Interviewer: The binder covers a mostly helical surface of a bacterial four helix bundle protein, where a hydrophobic patch lies among charged side chains.

The target is: MAGLSELEIYKIAVDLSENGWIIYEGLPKTHKYHIGDQVLRSLDSIAANIAEGYGRYHYKDSLRFYYNARGSLWEAKFWIETLNKRNLIIKDFYNPTLQMIEKEGVKLNNFINSIKRIL

The starting minibinder is: DWRELMVAAYRALRSPNPSEETLESLARAMKQALDEVDAAAASGTSSDSESTRENKRALFKIAHRVLTKEARRVRRQ

Predicted starting complex, target first:
């Protein structure tokens, strides 16, 4: 419990979930049910998968969920870029979230590699 | 709540006819929120993680800049 909340990749993932909520609530109502839901789900899934991996006793089990978190991160990037292409996100708000996704990607890769070295 | 402040800014900037008064009020709130984050960090009284502070600072700075720019545009019209 206390260890998960101190994990840097988890802290960033929680912040991404907060940004996802802001984006979702800022969308026109007609877009929430499709692209809005996808953006929010993928951003929330990063933290959810990290938490589930952290709760596993075996590193091999944990690794599967950390891979899923990485997959969700790439999916979130796709949906954020799609919002931008469709003029559904204010462009200046897009860049901070994208930069956080890129930062999380580097840290998550390093974390996964550190676990793989123990195996 | 800072998330609701950000949502309000997002919605105001998407509005087809935003009032100058609303935009200026939100811009002032963003500046105040940014100053409060910086003050709490400097005094060591913040309960936010460094990640959360960095995120808040980035969002408040951008929102303040964009709201101020839009208020000026609306005033000229």
């Amino acid at each position: 419990m206390a260890g998960l909340s101190e994990l840097e990749i988890y802290k960033i993932a929680v912040d991404l979930s907060e940004n996802g909520w802001i984006i979702y609530e800022g969308l026109p109502k007609t877009h929430k049910y499709h692209i809005g839901d996808q953006v929010l789900r993928s951003l929330d899934s990063i933290a959810a998968n990290i938490a589930e991996g952290y709760g596993r006793y075996h590193y091999k089990d944990s690794l599967r969920f950390y891979y899923n978190a990485r997959g969700s991160l790439w999916e979130a990037k796709f949906w954020i870029e799609t919002l931008n292409k469709r003029n559904l996100i204010i462009k200046d708000f897009y860049n901070p979230t994208l930069q956080m996704i890129e930062k999380e990607g580097v840290k998550l890769n390093n974390f996964i590699n550190s676990i793989k070295r123990i195996l | 709540d800072w998330r609701e402040l950000m949502v309000a800014a997002y919605r105001a900037l998407r509005s087809p006819n935003p009032s100058e008064e609303t935009l200026e009020s939100l811009a002032r709130a963003m500046k105040q929120a940014l100053d409060e984050v910086d003050a709490a960090a400097a005094s060591g009284t913040s309960s936010d993680s460094e990640s959360t502070r960095e995120n808040k600072r980035a969002l408040f700075k951008i929102a303040h800049r964009v709201l101020t720019k839009e208020a000026r545009r609306v005033r000229r019209q």

How is each design judged?

Designer: Structures and outcomes are both computed, not measured, with each verdict resting on a predicted interface. Each design is compared with the parent sequence, the best so far. Substitutions are in the binder, which meets the target through helices 1 and 3; the partners they touch are target residues.

Interviewer: What does p.Arg14Met/p.Ser51Thr do?

Designer: Arg14, in helix 1, rests on target Pro28 and Ile90 and hydrogen bonds to the Leu88 backbone; Ser51, in helix 3, bonds to Asp15. The design scores below the parent sequence. Met14 lies against Leu88 and Ile90, while Thr51 bonds to Glu8. Leaving Asp15 may be the cost.

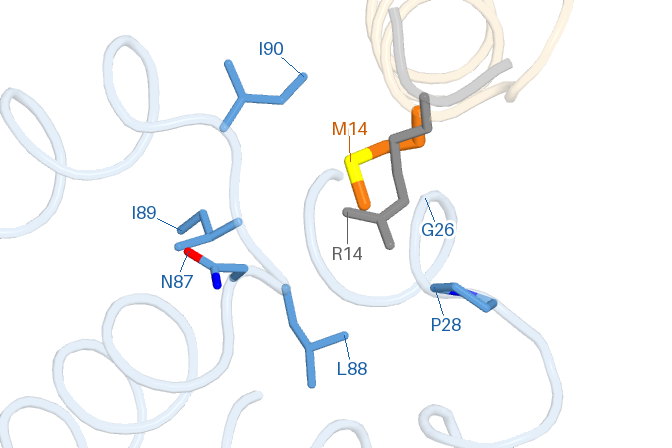
The p.Arg14Met site, old side chain gray and new orange, with target residues including Pro28, Leu88 and Ile90 in blue. Each close-up shows one of several predicted models, with close polar atoms joined by dashes; only those that persist from model to model count as bonds in the text.

Interviewer: And p.Arg14Met/p.Met30Ser?

Designer: Arg14 starts as before, and Met30, in helix 2, has no stable target contact. This pair is expected to enhance affinity and is carried forward. Met14 again meets Leu88 and Ile90, plausibly suiting their hydrophobic side chains. Ser30 stays off the target, but neither substitution can take sole credit.

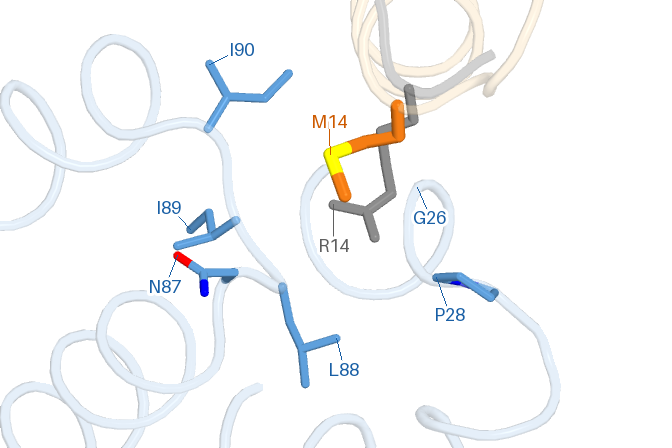
The p.Arg14Met site beside target Pro28, Leu88 and Ile90.

Interviewer: What about p.Arg3Lys/p.Leu13Ile/p.Met14Gln/p.Thr52Tyr?

Designer: Arg3 pairs with target Glu18 and touches Ile22, Leu13 covers Ile90 and Phe93, Met14 covers Leu88 and Ile90, and Thr52 hydrogen bonds to Asp15. Binding is predicted to weaken greatly. Lys3 keeps the salt bridge, but Ile13 and Gln14 reach only Ile90, and Tyr52 loses the Asp15 bonds. Both helices probably suffer.

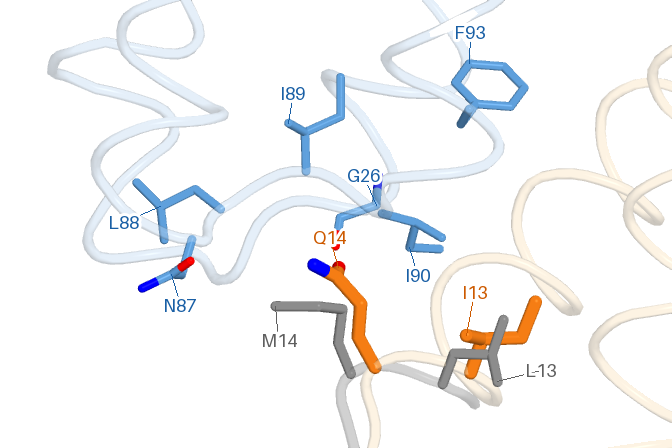
The p.Leu13Ile/p.Met14Gln sites with target Leu88, Ile90 and Phe93.

Interviewer: How does p.Arg11Thr/p.Ser47Thr/p.Val66Leu fare?

Designer: Arg11, in helix 1, engages target Glu25 and Gly26 but sits near positive Lys32. Ser47 is a loop residue without a partner, and Val66, in helix 3, touches Asp92. The design scores above the parent sequence and replaces it. Thr11 only grazes Glu25 and Gly26, Leu66 keeps Asp92, and binder Tyr10 gains a bond to the Ile90 backbone. Relief of charge repulsion may contribute.

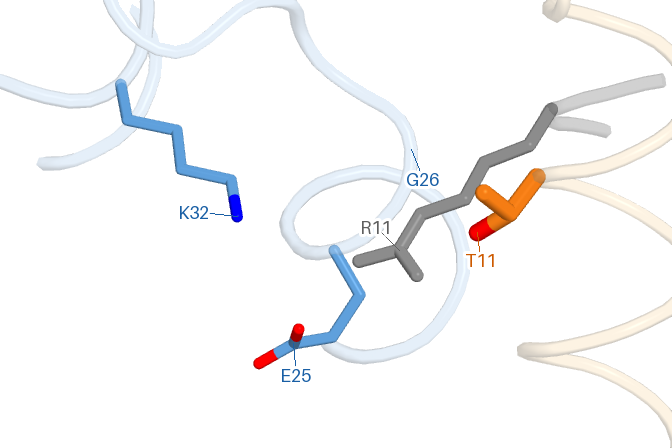
The p.Arg11Thr site with target Glu25, Gly26 and Lys32.

Interviewer: And p.Met14Arg/p.Ser51Met/p.Thr52Ser/p.Arg65Glu?

Designer: Met14 now touches target Gly26 and Ile90, Ser51 and Thr52 bond to Asp15, and Arg65, in helix 3, forms a salt bridge with Asp92. The set is expected to reduce affinity sharply. Arg14 meets Leu88 and Ile90, Met51 shifts to Ile12 and Lys103, Ser52 keeps only the backbone bond, and Glu65 disengages. A poorer hold on both aspartates is the likely cause.

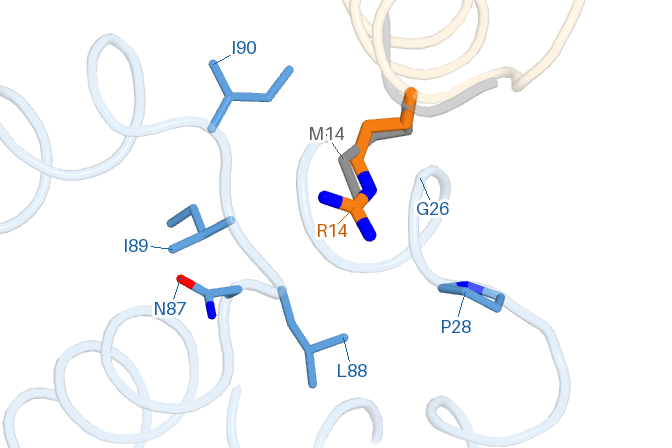
The p.Met14Arg site with target Gly26, Leu88 and Ile90.

Interviewer: What of p.Ser51Arg/p.Thr52Arg/p.Ile62Val/p.Arg65Lys?

Designer: These replace the same aspartate partners, plus Ile62, which lies on target Asp92 and Phe93. They are predicted to be very damaging. Val62 keeps those contacts and Arg52 pairs with Asp15 and Glu18, but Arg51 moves to Ile12 and Lys65 hardly reaches Asp92. Opposite charge apparently cannot make up for the lost bonds.

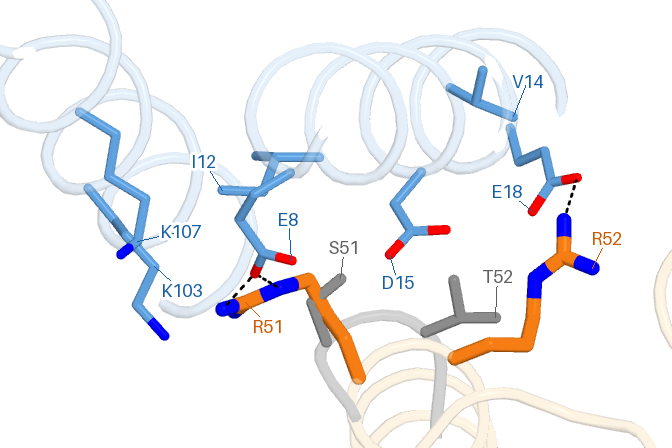
The p.Ser51Arg/p.Thr52Arg sites with target Ile12, Asp15 and Glu18.

Interviewer: And p.Val7Leu/p.Leu59Ser/p.Ile62Leu/p.Arg65Lys?

Designer: Val7 sits against target Ile22 and Glu25, Leu59 and Ile62 against Phe93, and Arg65 pairs with Asp92. This design scores far below the parent sequence. It cannot be placed reliably on the target, so no contacts explain the result.

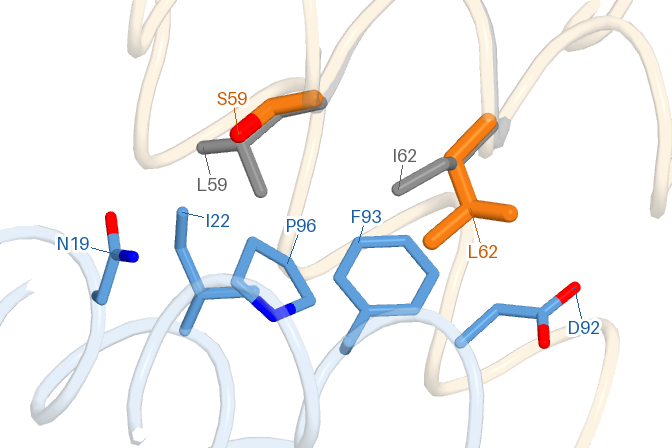
The p.Leu59Ser/p.Ile62Leu sites, overlaid on the parent pose, with target Asn19, Asp92 and Phe93.

Interviewer: What happens with p.Glu36Ala/p.Glu54Lys?

Designer: Glu36, in helix 2, is off the interface, and Glu54, in helix 3, brushes target Lys103. The pair is predicted to be tolerated, with no gain, so the parent sequence stays. Neither new residue engages the target, which probably explains it.

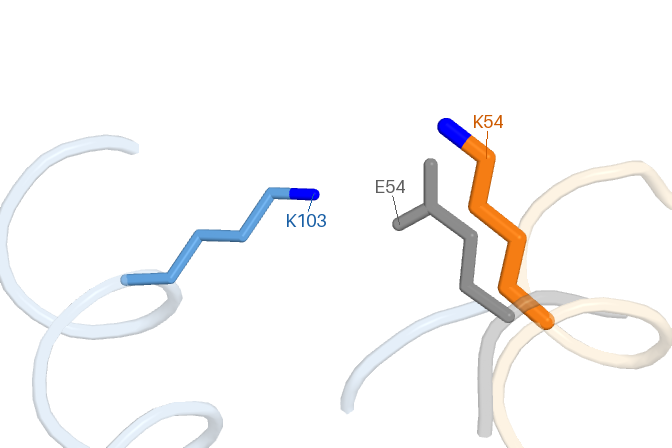
The p.Glu54Lys site with target Lys103.

Interviewer: And p.Ser25Ala/p.Glu36Ala?

Designer: Both lie in helix 2 without target partners. Predicted affinity is essentially unchanged, and the pair is not kept. The alanines make no contacts either, suggesting these positions matter little.

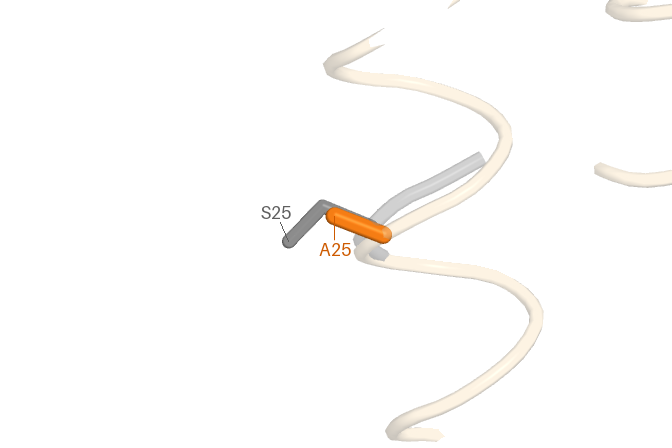
The p.Ser25Ala site, with no target residue near enough to draw.

Interviewer: What about p.Thr11Gln/p.Arg28Ala?

Designer: Thr11 skims target Glu25 and Gly26, while Arg28, in helix 2, has no lasting contact. The pair is predicted to diminish binding. Gln11 actually gains a hydrogen bond to the Glu25 backbone, so the contacts leave this unexplained.

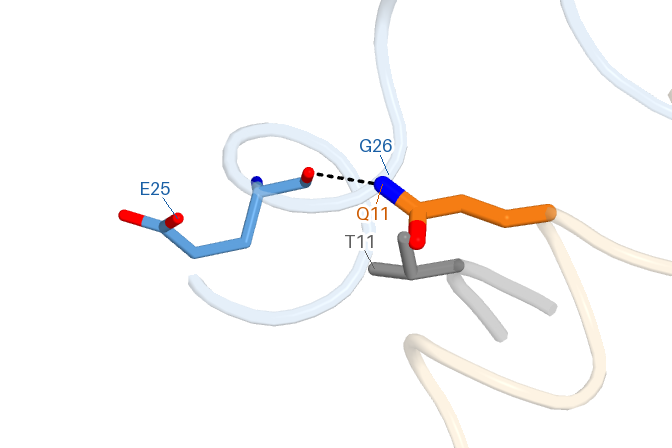
The p.Thr11Gln site with target Glu25 and Gly26.

Interviewer: And p.Ala41Glu/p.Ser51Gln/p.Glu54Lys/p.Ala58Thr?

Designer: Ser51 bonds to target Asp15, Glu54 brushes Lys103, and neither alanine has a partner. The combination is predicted to strengthen binding and becomes the parent sequence. Gln51 bonds to both Asp15 and Lys103 while lying along Lys11 and Ile12, and Thr58 reaches Pro96. Glu41 and Lys54 stay free. Glutamine's long polar side chain and the added packing may both help, though neither is isolated.

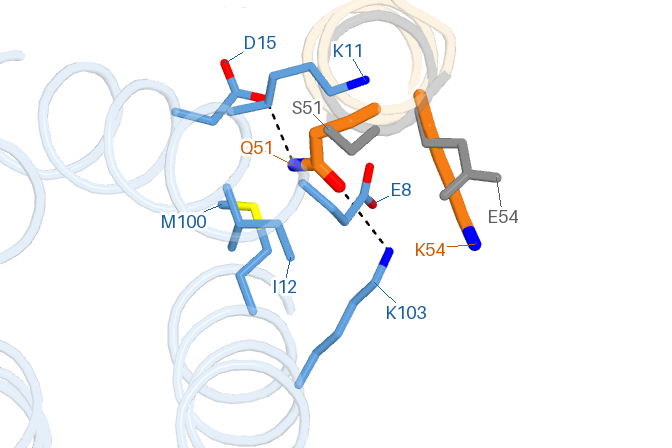
The p.Ser51Gln/p.Glu54Lys sites with target Lys11, Ile12, Asp15 and Lys103.

Interviewer: How does p.Met14Trp/p.Gln51Val/p.Thr52Ile fare?

Designer: Met14 touches target Ile90, and Gln51 and Thr52 bond to Asp15. This is expected to reduce affinity greatly. The modelled placement is uncertain, but valine and isoleucine side chains cannot hydrogen bond to aspartate, which may matter.

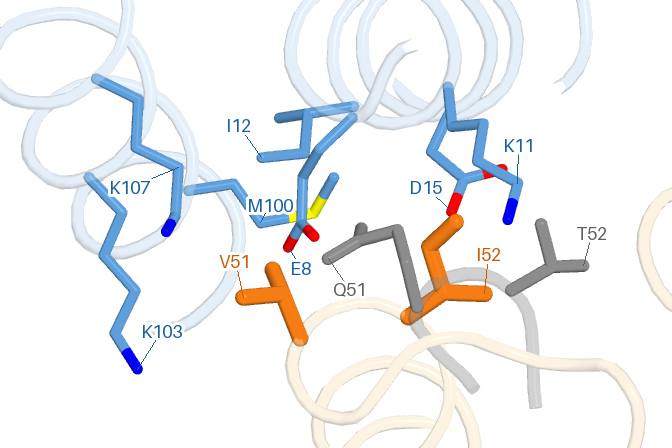
The p.Gln51Val/p.Thr52Ile sites with target Ile12, Asp15 and Lys103.

Interviewer: And p.Tyr10Trp/p.Ala63Tyr?

Designer: Tyr10, in helix 1, nestles among target Ile22, Ile23, Gly26, Ile90 and Phe93 and bonds to the Ile90 backbone. Ala63, in helix 3, just reaches Phe93. The pair is predicted to be severely damaging. No dependable arrangement emerges; perhaps the larger rings crowd this patch.

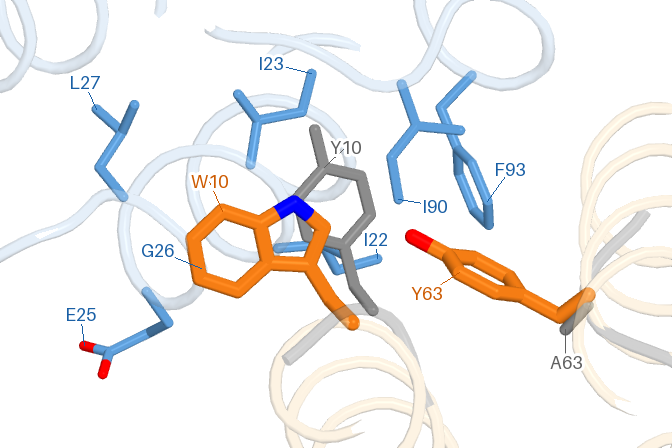
The p.Tyr10Trp/p.Ala63Tyr sites, overlaid on the parent pose, with target Ile22, Ile90 and Phe93.

Interviewer: What of p.Tyr10Met/p.Arg65Asp?

Designer: Tyr10 fills that patch, and Arg65 pairs with target Asp92. The design scores below the parent sequence. Met10 retains Ile23, Gly26 and Phe93 but lacks the backbone bond, and Asp65 loses the salt bridge. Either loss could be responsible.

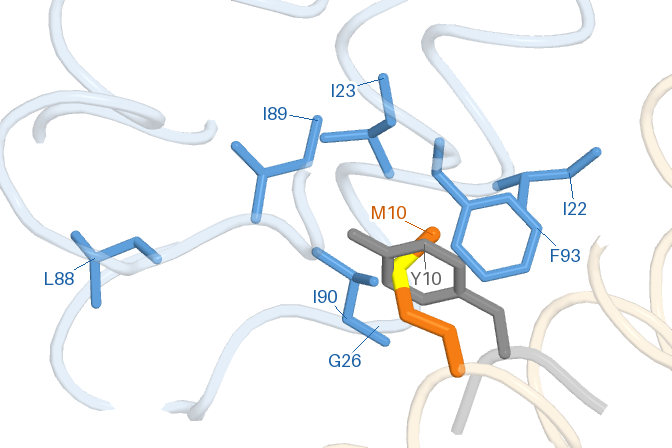
The p.Tyr10Met site with target Ile23, Gly26, Ile90 and Phe93.

Interviewer: And p.Met14Trp/p.Gln51Phe/p.Thr58Ile/p.Leu66Tyr?

Designer: Met14 touches target Ile90, Gln51 links Asp15 and Lys103, Thr58 meets Pro96, and Leu66 covers Asp92 and Phe93. Binding is predicted to diminish steeply. All the new residues find contacts, and Tyr66 even bonds to Asp92, but Phe51 loses glutamine's hydrogen bonds and binder Tyr10 loses its own. Bulk seems a poor exchange for them.

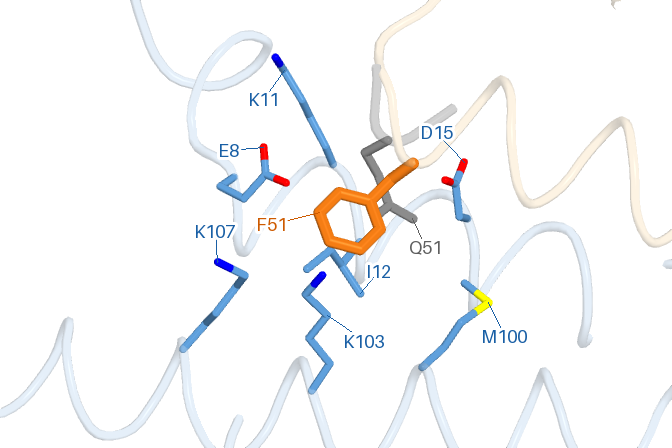
The p.Gln51Phe site with target Glu8, Ile12, Asp15 and Lys103.

Interviewer: What does p.Arg3Leu/p.Asn55Asp/p.Leu59Phe/p.Arg65Lys do?

Designer: The arginines pair with target Glu18 and Asp92. In helix 3, Asn55 bonds to Asn19 and touches Asp15 and Met100, while Leu59 meets Asn19 and Phe93. The set is predicted to weaken binding markedly. Both salt bridges and the Asn19 contacts vanish, and Asp55 probably repels nearby Asp15.

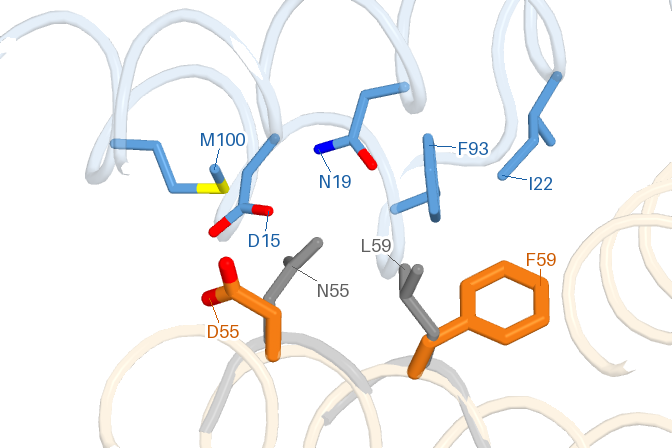
The p.Asn55Asp/p.Leu59Phe sites with target Asp15, Asn19 and Phe93.

Interviewer: And p.Arg65Leu/p.Leu66Phe?

Designer: Arg65 pairs with target Asp92, and Leu66 covers Asp92 and Phe93. The result scores far below the parent sequence. Leu65 disengages, Phe66 keeps only Asp92, and binder Gln51 loses its Asp15 bond, so the damage seems to spread along helix 3.

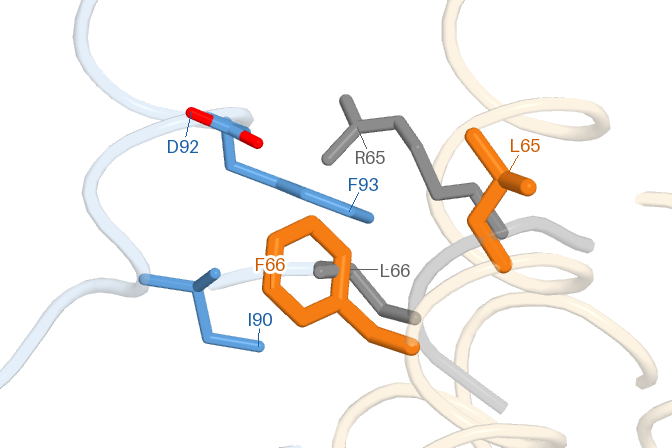
The p.Arg65Leu/p.Leu66Phe sites with target Ile90, Asp92 and Phe93.

Interviewer: Which design is best overall?

Designer: The one carrying p.Arg11Thr/p.Arg14Met/p.Met30Ser/p.Ala41Glu/p.Ser47Thr/p.Ser51Gln/p.Glu54Lys/p.Ala58Thr/p.Val66Leu. It scores far above the start, with a confidently predicted interface.

Its sequence is: DWRELMVAAYTALMSPNPSEETLESLARASKQALDEVDAAEASGTSTDSEQTRKNKRTLFKIAHRLLTKEARRVRRQ

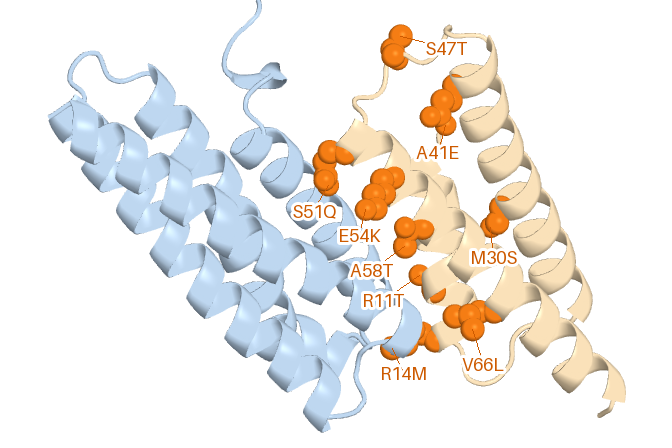
The whole final complex, target pale blue and binder pale orange, with side chains that differ from the start as orange spheres.

Interviewer: What does this target want from a binder?

Designer: Since substitutions come in groups, the lessons are inferences. The predictions favor binder Tyr10 in the hydrophobic patch around target Ile22, Ile90 and Phe93, surrounded by nonaromatic hydrophobic side chains at binder positions 6, 7, 13, 14, 59, 62 and 66. At the polar edges, they favor Gln51 and Thr52 bonding to target Asp15, Asn55 bonding to Asn19, and Arg3 and Arg65 pairing with Glu18 and Asp92. They disfavor extra aromatic bulk, acidic residues facing the target's aspartates, and trading those hydrogen bonds and salt bridges for hydrophobic contact.